# An antibody against an AbrB/MazE/SpoVT domain

The surface we are looking at is built around a loop that carries an aspartate, a tryptophan and a methionine in a row. Around it lie strands with charges of both signs, a second polar loop and a short stretch of helix. It belongs to an AbrB/MazE/SpoVT family DNA-binding domain-containing protein from Euryarchaeota, and the binder covering it is an antibody Fv.

Here is the target: MEKQLKVRKNSTVEDGAVRLSTKLLEELGISAGDMIEVVNSHISKKMRVEELDWMSKKEIELNENEIKNLETKEKAYLTIRL

And here is the starting design: VH: QVQLKESGPGLVAPSQSLSITCTVSGFSLSSYSINWVRQPPGKGLEWLGMIYSSGSTNYNSALKSRLSISKDNSKSQVFLKMNSLHTDDTARYYCARYDADGELYWGQGTTLTVSS VL: DIQMTQSPASLSASVGETVTITCRASGNIEDYLAWYQQKQGKSPQLLVYYASKLADGVPSRFSGSGSGTQYSLKINSLQPEDFGSYYCQHLDYKSRTFGGGTKLEIK

Here is the predicted structure of the unmutated complex.
């Protein structure tokens, strides 16, 4: 199962993690702490899920380091695979 | 429908302890976080703390030594406990579910009066 | 915890005026800021989230702006129903601090 989400930079997200809304986590049947695959073009990385109740379910948050590692940028789209 | 309802003792003496219960319906506490907020009469809003779906908690640093938040997912209840009450703790107490994309659900609140 | 300094504490204005309320954070809050309106005797109502996104059903005369440590709520063409109190709140993973509030009185 795949979802496309818009990148938002957030320095409080830990390295190796992505932040997703609790509403999206419920819809996908996953929990904080789970590992998911995050994909940009041909780059793929397994990343830990952080939760936040107060964020858009259409967005994915990452810190600056992970944005660089996935060769993406704010407002671009990433794919998550379960 | 998402609903939150607070219930508490109403009146408590100074130095005693408080327990307020937030009962939720229309959603699972295993999937959502609950925030606690209070408002003294005629004063502003004060965030007290929260409990995540995982059971992890965060507290307002100024109150952390006196607060405890816990929950029972099977009963759909979240508990706010506060020790060493003083008259400044007199307020309306709310539980709230903050949500993605700007949705916000508040309980009606319950009033606590701390008086000798 | 991040401290939120909200100003002014009270404000009087006439119908049709434009007013601005500000919140300053003690550190960068990454646009994790909400604005609320509270009518007397009622629970707070969300106006703005993510610093600048208008909540559903909120009139377009309300707008939020800012970044980093400095944020503002603007009310264009003030209406009589805008009377009440306004609060900002930082909404982060660890802490969720309210500003001190602004009481808006309509002349």

However plausible they seem, all structures and binding outcomes here are computed, not measured. Numbering runs sequentially along each chain, without an antibody scheme. Each round edits the best design so far, the current lead, and is compared with it.

## The heavy-chain loops and their neighbours

We begin with heavy-chain D99H/A100N/L104I and light-chain Y32F. Here's what they do to this binder: they sharply lower its predicted affinity. In the current lead, heavy-chain Asp99 forms a salt bridge with target Lys23, heavy-chain Ala100 pairs backbones with target Asp53, and light-chain Tyr32 hydrogen-bonds to target Asn10 and Glu61. Removing a charge and a hydroxyl may undo some of this, but the edited antibody cannot be placed reliably, so we have no new contacts to inspect.

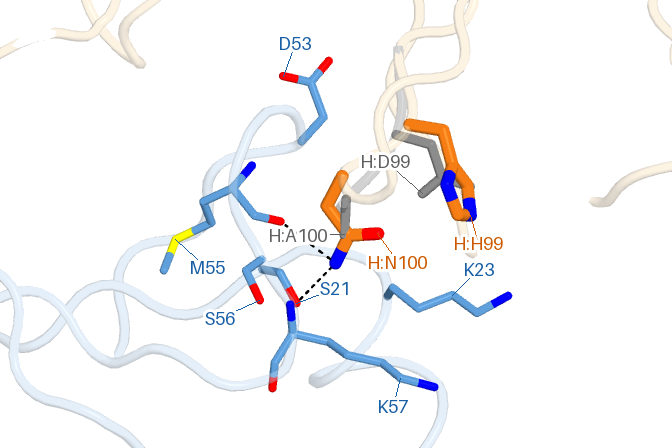
Heavy-chain A100N/D99H near target Lys23, Asp53 and Met55, with old side chains gray, new ones orange and target residues blue. Here and below, any dashes link polar atoms that lie close in one sampled model; the text follows the consensus of the predictions, so the two can differ.

Next come heavy-chain Y52E/S54G and light-chain Y93F/R96Q. Owing to these edits, the modelled complex weakens greatly. Heavy-chain Tyr52 rests against target Glu51, where a glutamate could be repelled, and light-chain Arg96 makes a salt bridge to target Asp53 that glutamine cannot. Both explanations are inferences, since no dependable structure emerges.

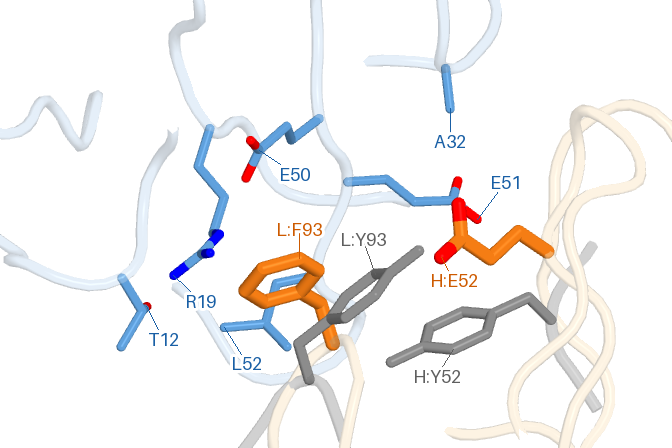
Light-chain Y93F and heavy-chain Y52E, with target Arg19, Glu51 and Leu52.

The complex bearing heavy-chain Y32G/S33R/S53D is predicted to be far looser than with the current lead. The original residues meet target Glu26, Asp53 and Glu51, respectively. The edits remove a ring, add bulk and put one acid near another. Any of these might hurt, and the new arrangement is uncertain.

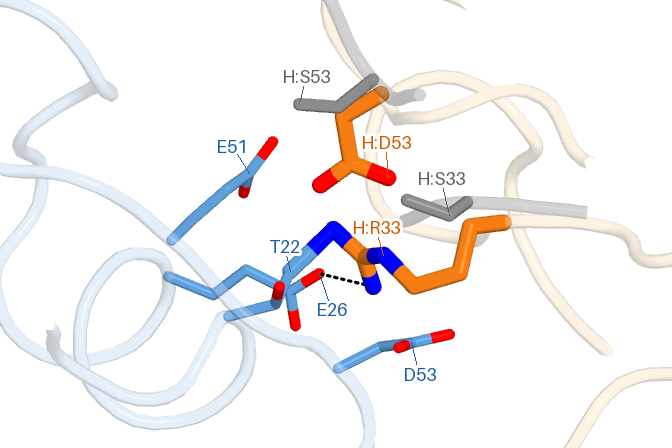
Heavy-chain S33R/S53D, with target Glu26, Glu51 and Asp53.

## Around the target's tryptophan loop

Here's what heavy-chain Y98N does alone: it lowers predicted affinity steeply. This tyrosine, in the third heavy-chain loop, only grazes target Asp53 and Trp54, so its contacts hardly explain why the variant finds no convincing fit. Perhaps the ring supports the antibody loop's shape.

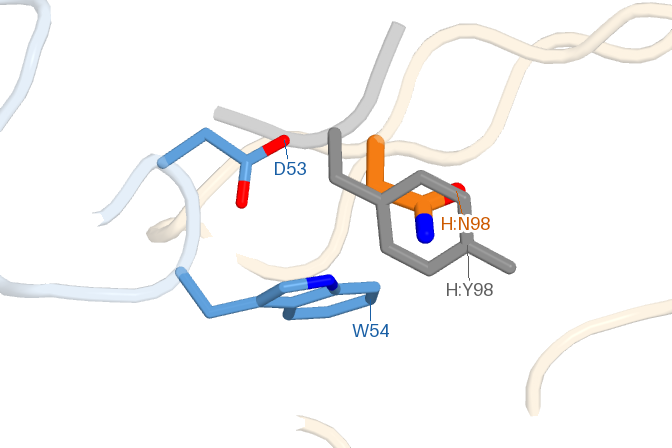
Heavy-chain Y98N beside target Asp53 and Trp54.

With heavy-chain D99N and light-chain A34S/L91F/Y93H, the computed complex weakens severely. Light-chain Ala34 and Leu91 both lie against target Trp54, and their replacements bring polarity and bulk to that spot. The heavy-chain edit also removes a charge facing target Lys23. Without a trustworthy placement, we cannot separate these effects.

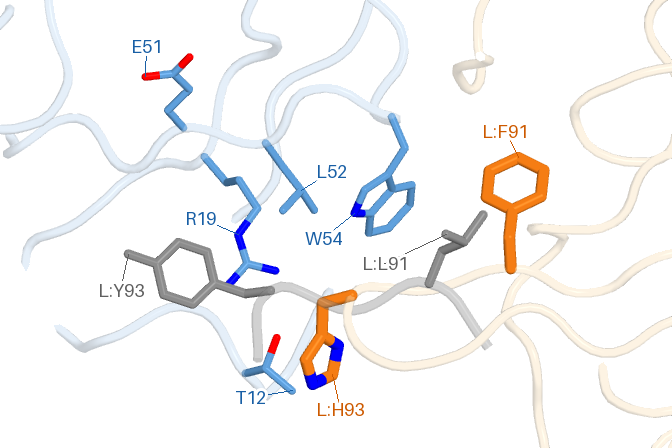
Light-chain Y93H/L91F, with target Arg19, Leu52 and Trp54.

A binder bearing heavy-chain S31R/Y98F/D99E and light-chain D92F is expected to hold the target much more loosely. Heavy-chain Ser31 sits against target Glu26, so arginine looks reasonable there, and D99E keeps the charge facing target Lys23. Yet no clear binding geometry results. Sensible charge pairing does not carry this set, and the culprit is unresolved.

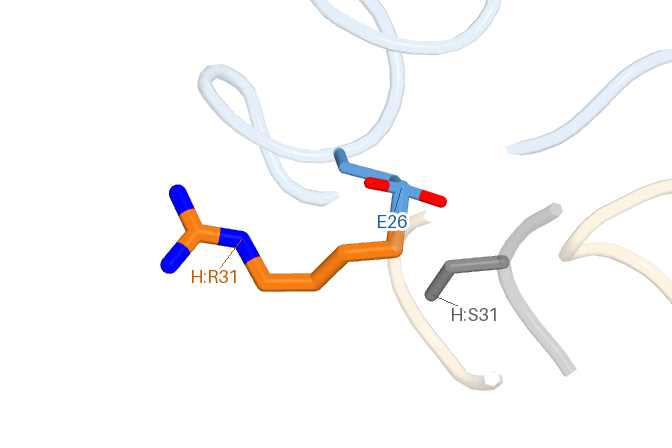
Heavy-chain S31R beside target Glu26.

Now heavy-chain D101Q, and here's what it does: predicted affinity falls a long way. The aspartate touches target Ser56 and hydrogen-bonds to it. Glutamine can form hydrogen bonds too, but this variant has no reliable docking position. Aspartate's shorter reach or its charge may matter beyond that particular bond.

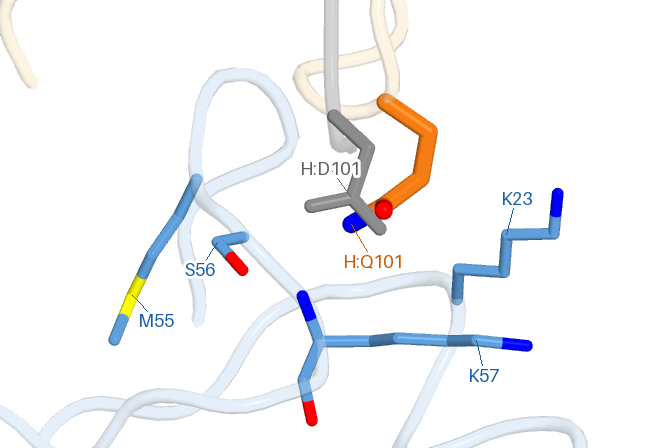
Heavy-chain D101Q, with target Met55, Ser56 and Lys57.

Owing to heavy-chain Y98S/E103M and light-chain A34V/Y50T, the predicted complex weakens greatly. Heavy-chain Glu103 pairs with target Lys23, while light-chain Tyr50 lies against target Arg8 and bonds to the backbone of target Ser56. Stripping out aromatic rings and a charge could cost both packing and attraction, though the new structure is too uncertain to tell. The starting design is still the current lead.

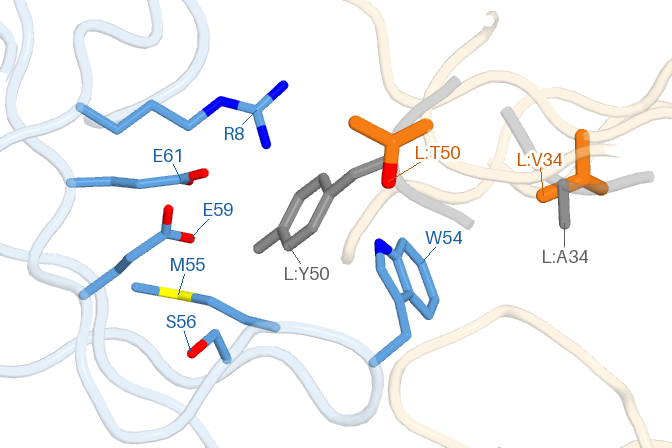
Light-chain Y50T/A34V, with target Arg8, Trp54 and Ser56.

The complex bearing heavy-chain G102F is predicted to be far tighter than with the current lead. Glycine makes no lasting contact here, whereas phenylalanine lies across target Trp54, Met55 and Ser56. Elsewhere, heavy-chain Ser33 gains a hydrogen bond to target Asp53, heavy-chain Asp101 pairs backbones with target Met55, and light-chain Glu30 forms a salt bridge with target Lys9.

Because this edit comes alone, we can give it the credit. The ring probably fills an empty space, covering nonpolar surface and helping the surrounding polar contacts settle. We carry G102F forward.

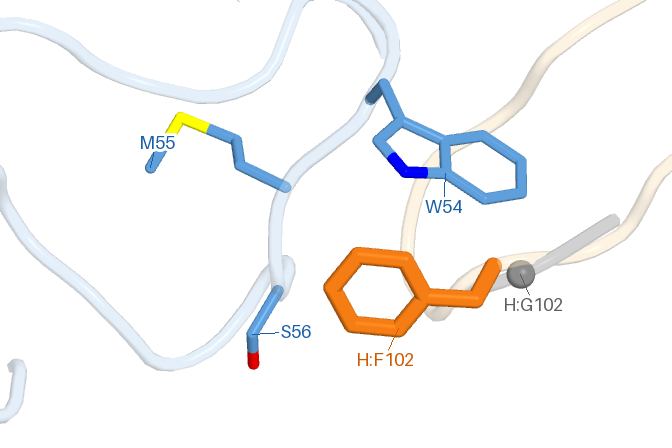
Heavy-chain G102F beside target Trp54, Met55 and Ser56.

## The light-chain side and the central loop

Here's what light-chain Y32H/L91I/Y93L does: it raises predicted affinity. Light-chain His32 keeps the tyrosine's hydrogen bonds to target Asn10 and Glu61 but lets go of target Arg8. Light-chain Ile91 still meets target Trp54, and light-chain Leu93 still meets target Arg19. Light-chain Asp92 now settles against target Thr12, while heavy-chain Ser54 loses a bond to target Glu51.

The contacts give no obvious reason for the gain, though a better fit of shapes is possible. All three edits join the current lead.

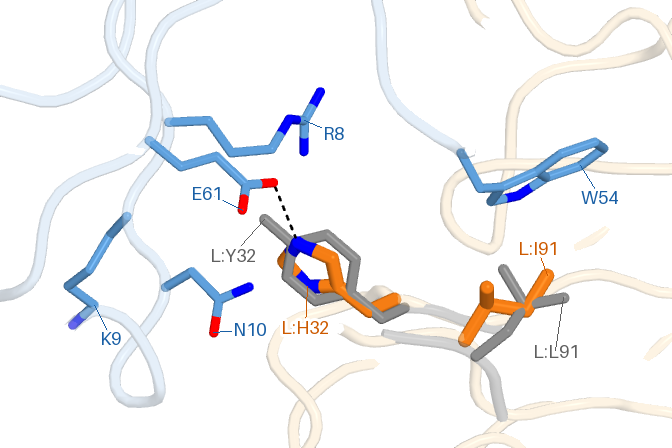
Light-chain Y32H/L91I, with target Arg8, Asn10, Trp54 and Glu61.

Owing to heavy-chain Y52K/F102H and light-chain Y49G/D92A, the modelled complex weakens sharply. Heavy-chain Lys52 gives up the tyrosine's packing on target Glu51 and Leu52. Heavy-chain His102 reaches target Trp54 but no longer Met55 or Ser56. Light-chain Ala92 cannot make the aspartate's hydrogen bonds to target Asn10 and Thr12, or its salt bridge to target Arg19.

Target Asp53 also loses its bonds to heavy-chain Ser33 and Asn35. New contacts from heavy-chain Tyr32 to the target helix apparently cannot offset such widespread losses.

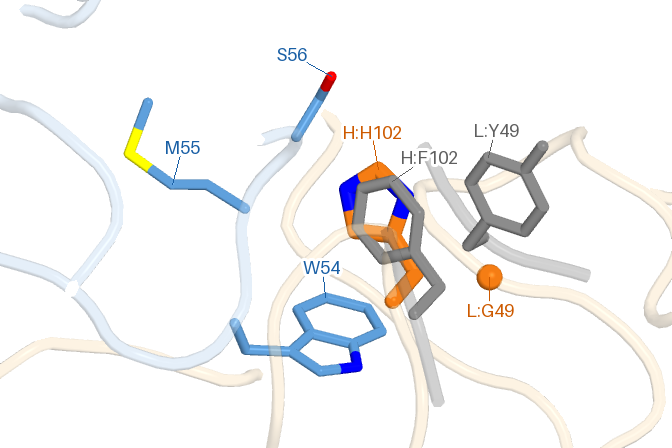
Heavy-chain F102H and light-chain Y49G, with target Trp54, Met55 and Ser56.

## The target's acidic strand and helix

The complex bearing heavy-chain Y52F/E103G and light-chain L93T is predicted to be about as tight as with the current lead. Heavy-chain Phe52 keeps the packing on target Glu51 and Leu52, suggesting that the hydroxyl is dispensable. The backbone of heavy-chain Gly103 bonds to target Trp54, and light-chain Thr93 trades contact with target Arg19 for a bond to the backbone of target Glu51. Meanwhile, heavy-chain Asp101 loses its bond to target Ser56. The exchanges seem to balance, and the edits are not kept.

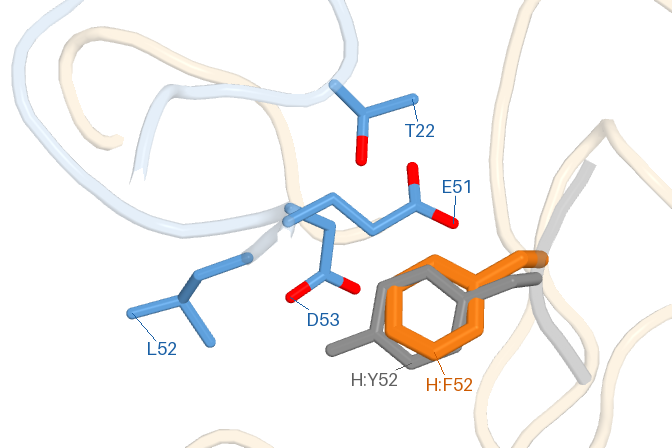
Heavy-chain Y52F, with target Glu51, Leu52 and Asp53.

Here's what heavy-chain S31T/Y32Q/E103Q does: it leaves predicted affinity about where it is. Threonine meets target Glu26 as serine does, and the other two positions only brush the target before and after. That may explain their tolerance in this design. We stay with the current lead.

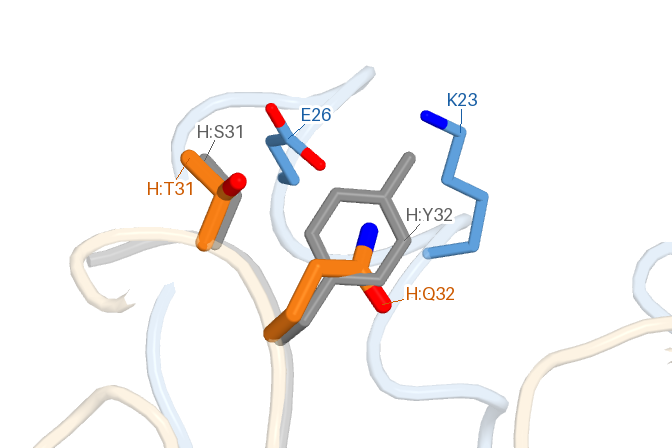
Heavy-chain S31T/Y32Q beside target Lys23 and Glu26.

With heavy-chain A100G, the computed complex holds about as well as before. The alanine's contact with target Lys23 goes, but the backbone bond to target Asp53, which needs no side chain, survives. Heavy-chain Tyr52 and Asp99 pick up contacts as heavy-chain Asp101 loses hydrogen bonds. This edit is also left behind.

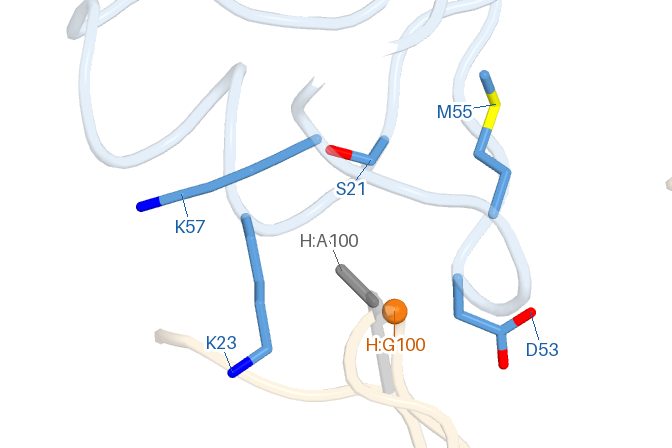
Heavy-chain A100G, with target Lys23, Asp53 and Met55.

The complex bearing heavy-chain Y52L/A100S/E103R/L104V is expected to be tighter than with the current lead. Heavy-chain Leu52 keeps contact with target Glu51 but releases target Leu52. Heavy-chain Ser100 preserves the backbone bond to target Asp53 and leaves target Lys23. Like their predecessors, heavy-chain Val104 rests on target Trp54 and heavy-chain Arg103 only skims it.

The new contacts appear elsewhere: heavy-chain Ser53 and Ser54 hydrogen-bond to target Glu51, and light-chain Tyr49 closes against target Trp54. These may outweigh the hydrogen bonds that heavy-chain Asp101 loses. We cannot credit any one edit, and all four go forward.

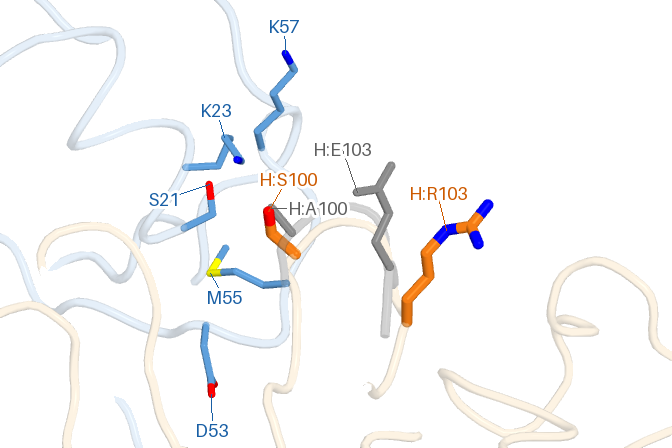
Heavy-chain A100S/E103R, with target Lys23, Asp53, Met55 and Lys57.

Here's what heavy-chain S31N/S33D and light-chain R96Y do: they lower predicted affinity greatly. Heavy-chain Asn31 keeps the bond to target Glu26. But heavy-chain Asp33 puts a negative charge near target Glu51 and Asp53, where serine offers a neutral hydrogen bond, and light-chain Tyr96 drops the salt bridge to that same Asp53. Added repulsion and lost attraction are a likely explanation, despite new salt bridges to target Lys9 and Lys23.

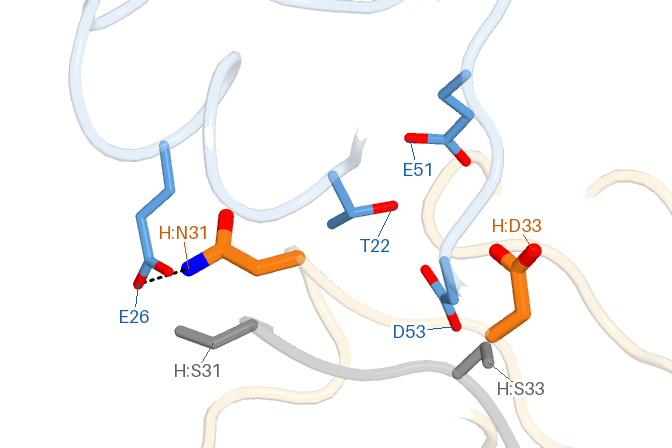
Heavy-chain S33D/S31N, with target Glu26, Glu51 and Asp53.

## The target's two loops

Owing to light-chain E30R/H32Y/I91L, the modelled complex weakens greatly. Light-chain Glu30 lies along target Lys9, Asn10 and Ser11, hydrogen-bonding to the serine. Arginine instead bonds to the backbone of target Lys9 and reaches target Glu74. Light-chain Tyr32 shifts from target Asn10 to Arg8, light-chain Leu91 stays on target Trp54, and light-chain Asp92 loses target Thr12.

A new salt bridge seems poor compensation for so much lost contact with this loop. Still, two edits restore starting residues, so we cannot blame arginine alone.

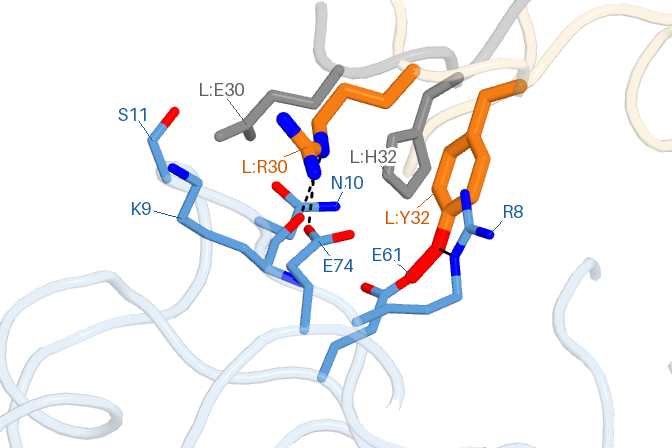
Light-chain H32Y/E30R, with target Arg8, Lys9, Asn10, Ser11 and Glu74.

The complex bearing heavy-chain F102L is predicted to be little different in strength from the current lead's. Leucine still covers target Trp54 and Met55, though it misses target Ser56, and other contacts come and go. This suggests that nonpolar bulk matters more here than an aromatic ring. Phenylalanine stays.

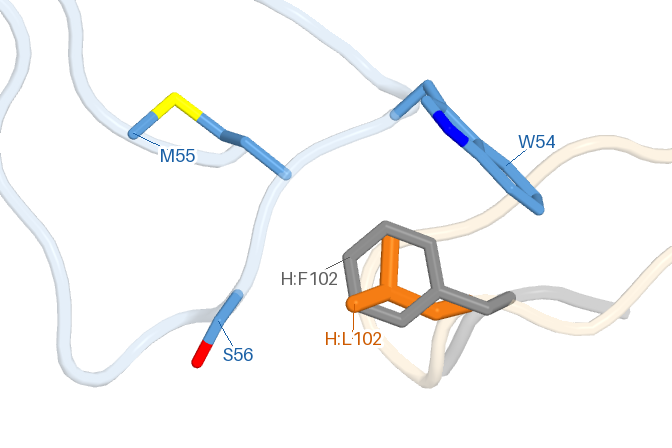
Heavy-chain F102L beside target Trp54, Met55 and Ser56.

## The interface as a whole

The best design carries heavy-chain Y52L/A100S/G102F/E103R/L104V and light-chain Y32H/L91I/Y93L. It is predicted to bind far better than the start, with a confidently modelled interface.

Here is its sequence: VH: QVQLKESGPGLVAPSQSLSITCTVSGFSLSSYSINWVRQPPGKGLEWLGMILSSGSTNYNSALKSRLSISKDNSKSQVFLKMNSLHTDDTARYYCARYDSDFRVYWGQGTTLTVSS VL: DIQMTQSPASLSASVGETVTITCRASGNIEDHLAWYQQKQGKSPQLLVYYASKLADGVPSRFSGSGSGTQYSLKINSLQPEDFGSYYCQHIDLKSRTFGGGTKLEIK

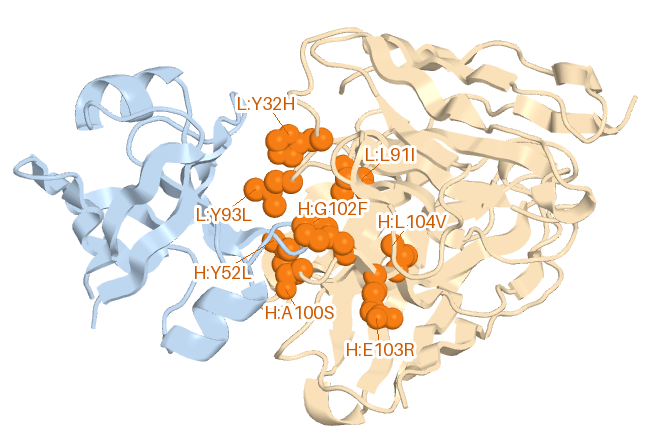
The whole final complex, with the target pale blue, the binder pale orange and side chains that differ from the start as orange spheres.

So what does this target want? The predictions favor, most clearly, a nonpolar enclosure for target Trp54. That means phenylalanine or leucine at heavy-chain 102, also covering target Met55, supported by heavy-chain Tyr98 and Val104 and light-chain Leu46, Tyr49 and Ile91.

Around target Glu51 and Asp53, they favor hydrogen-bond donors and a positive charge: serines at heavy-chain 33, 53 and 54, a small residue offering its backbone at heavy-chain 100, and light-chain Arg96. Along the target loop from Asn10 to Thr12, they favor the polar set of light-chain Glu30, His32 and Asp92, with the aspartate also reaching target Arg19. Heavy-chain 103 tolerates varied side chains in the later designs.

The predictions argue against adding acids beside the target's acidic patch or stripping those polar partners, though that evidence comes from grouped edits. They also counsel keeping heavy-chain Tyr98 and Asp101, where single replacements in the starting design cost far more than their modest contacts suggest.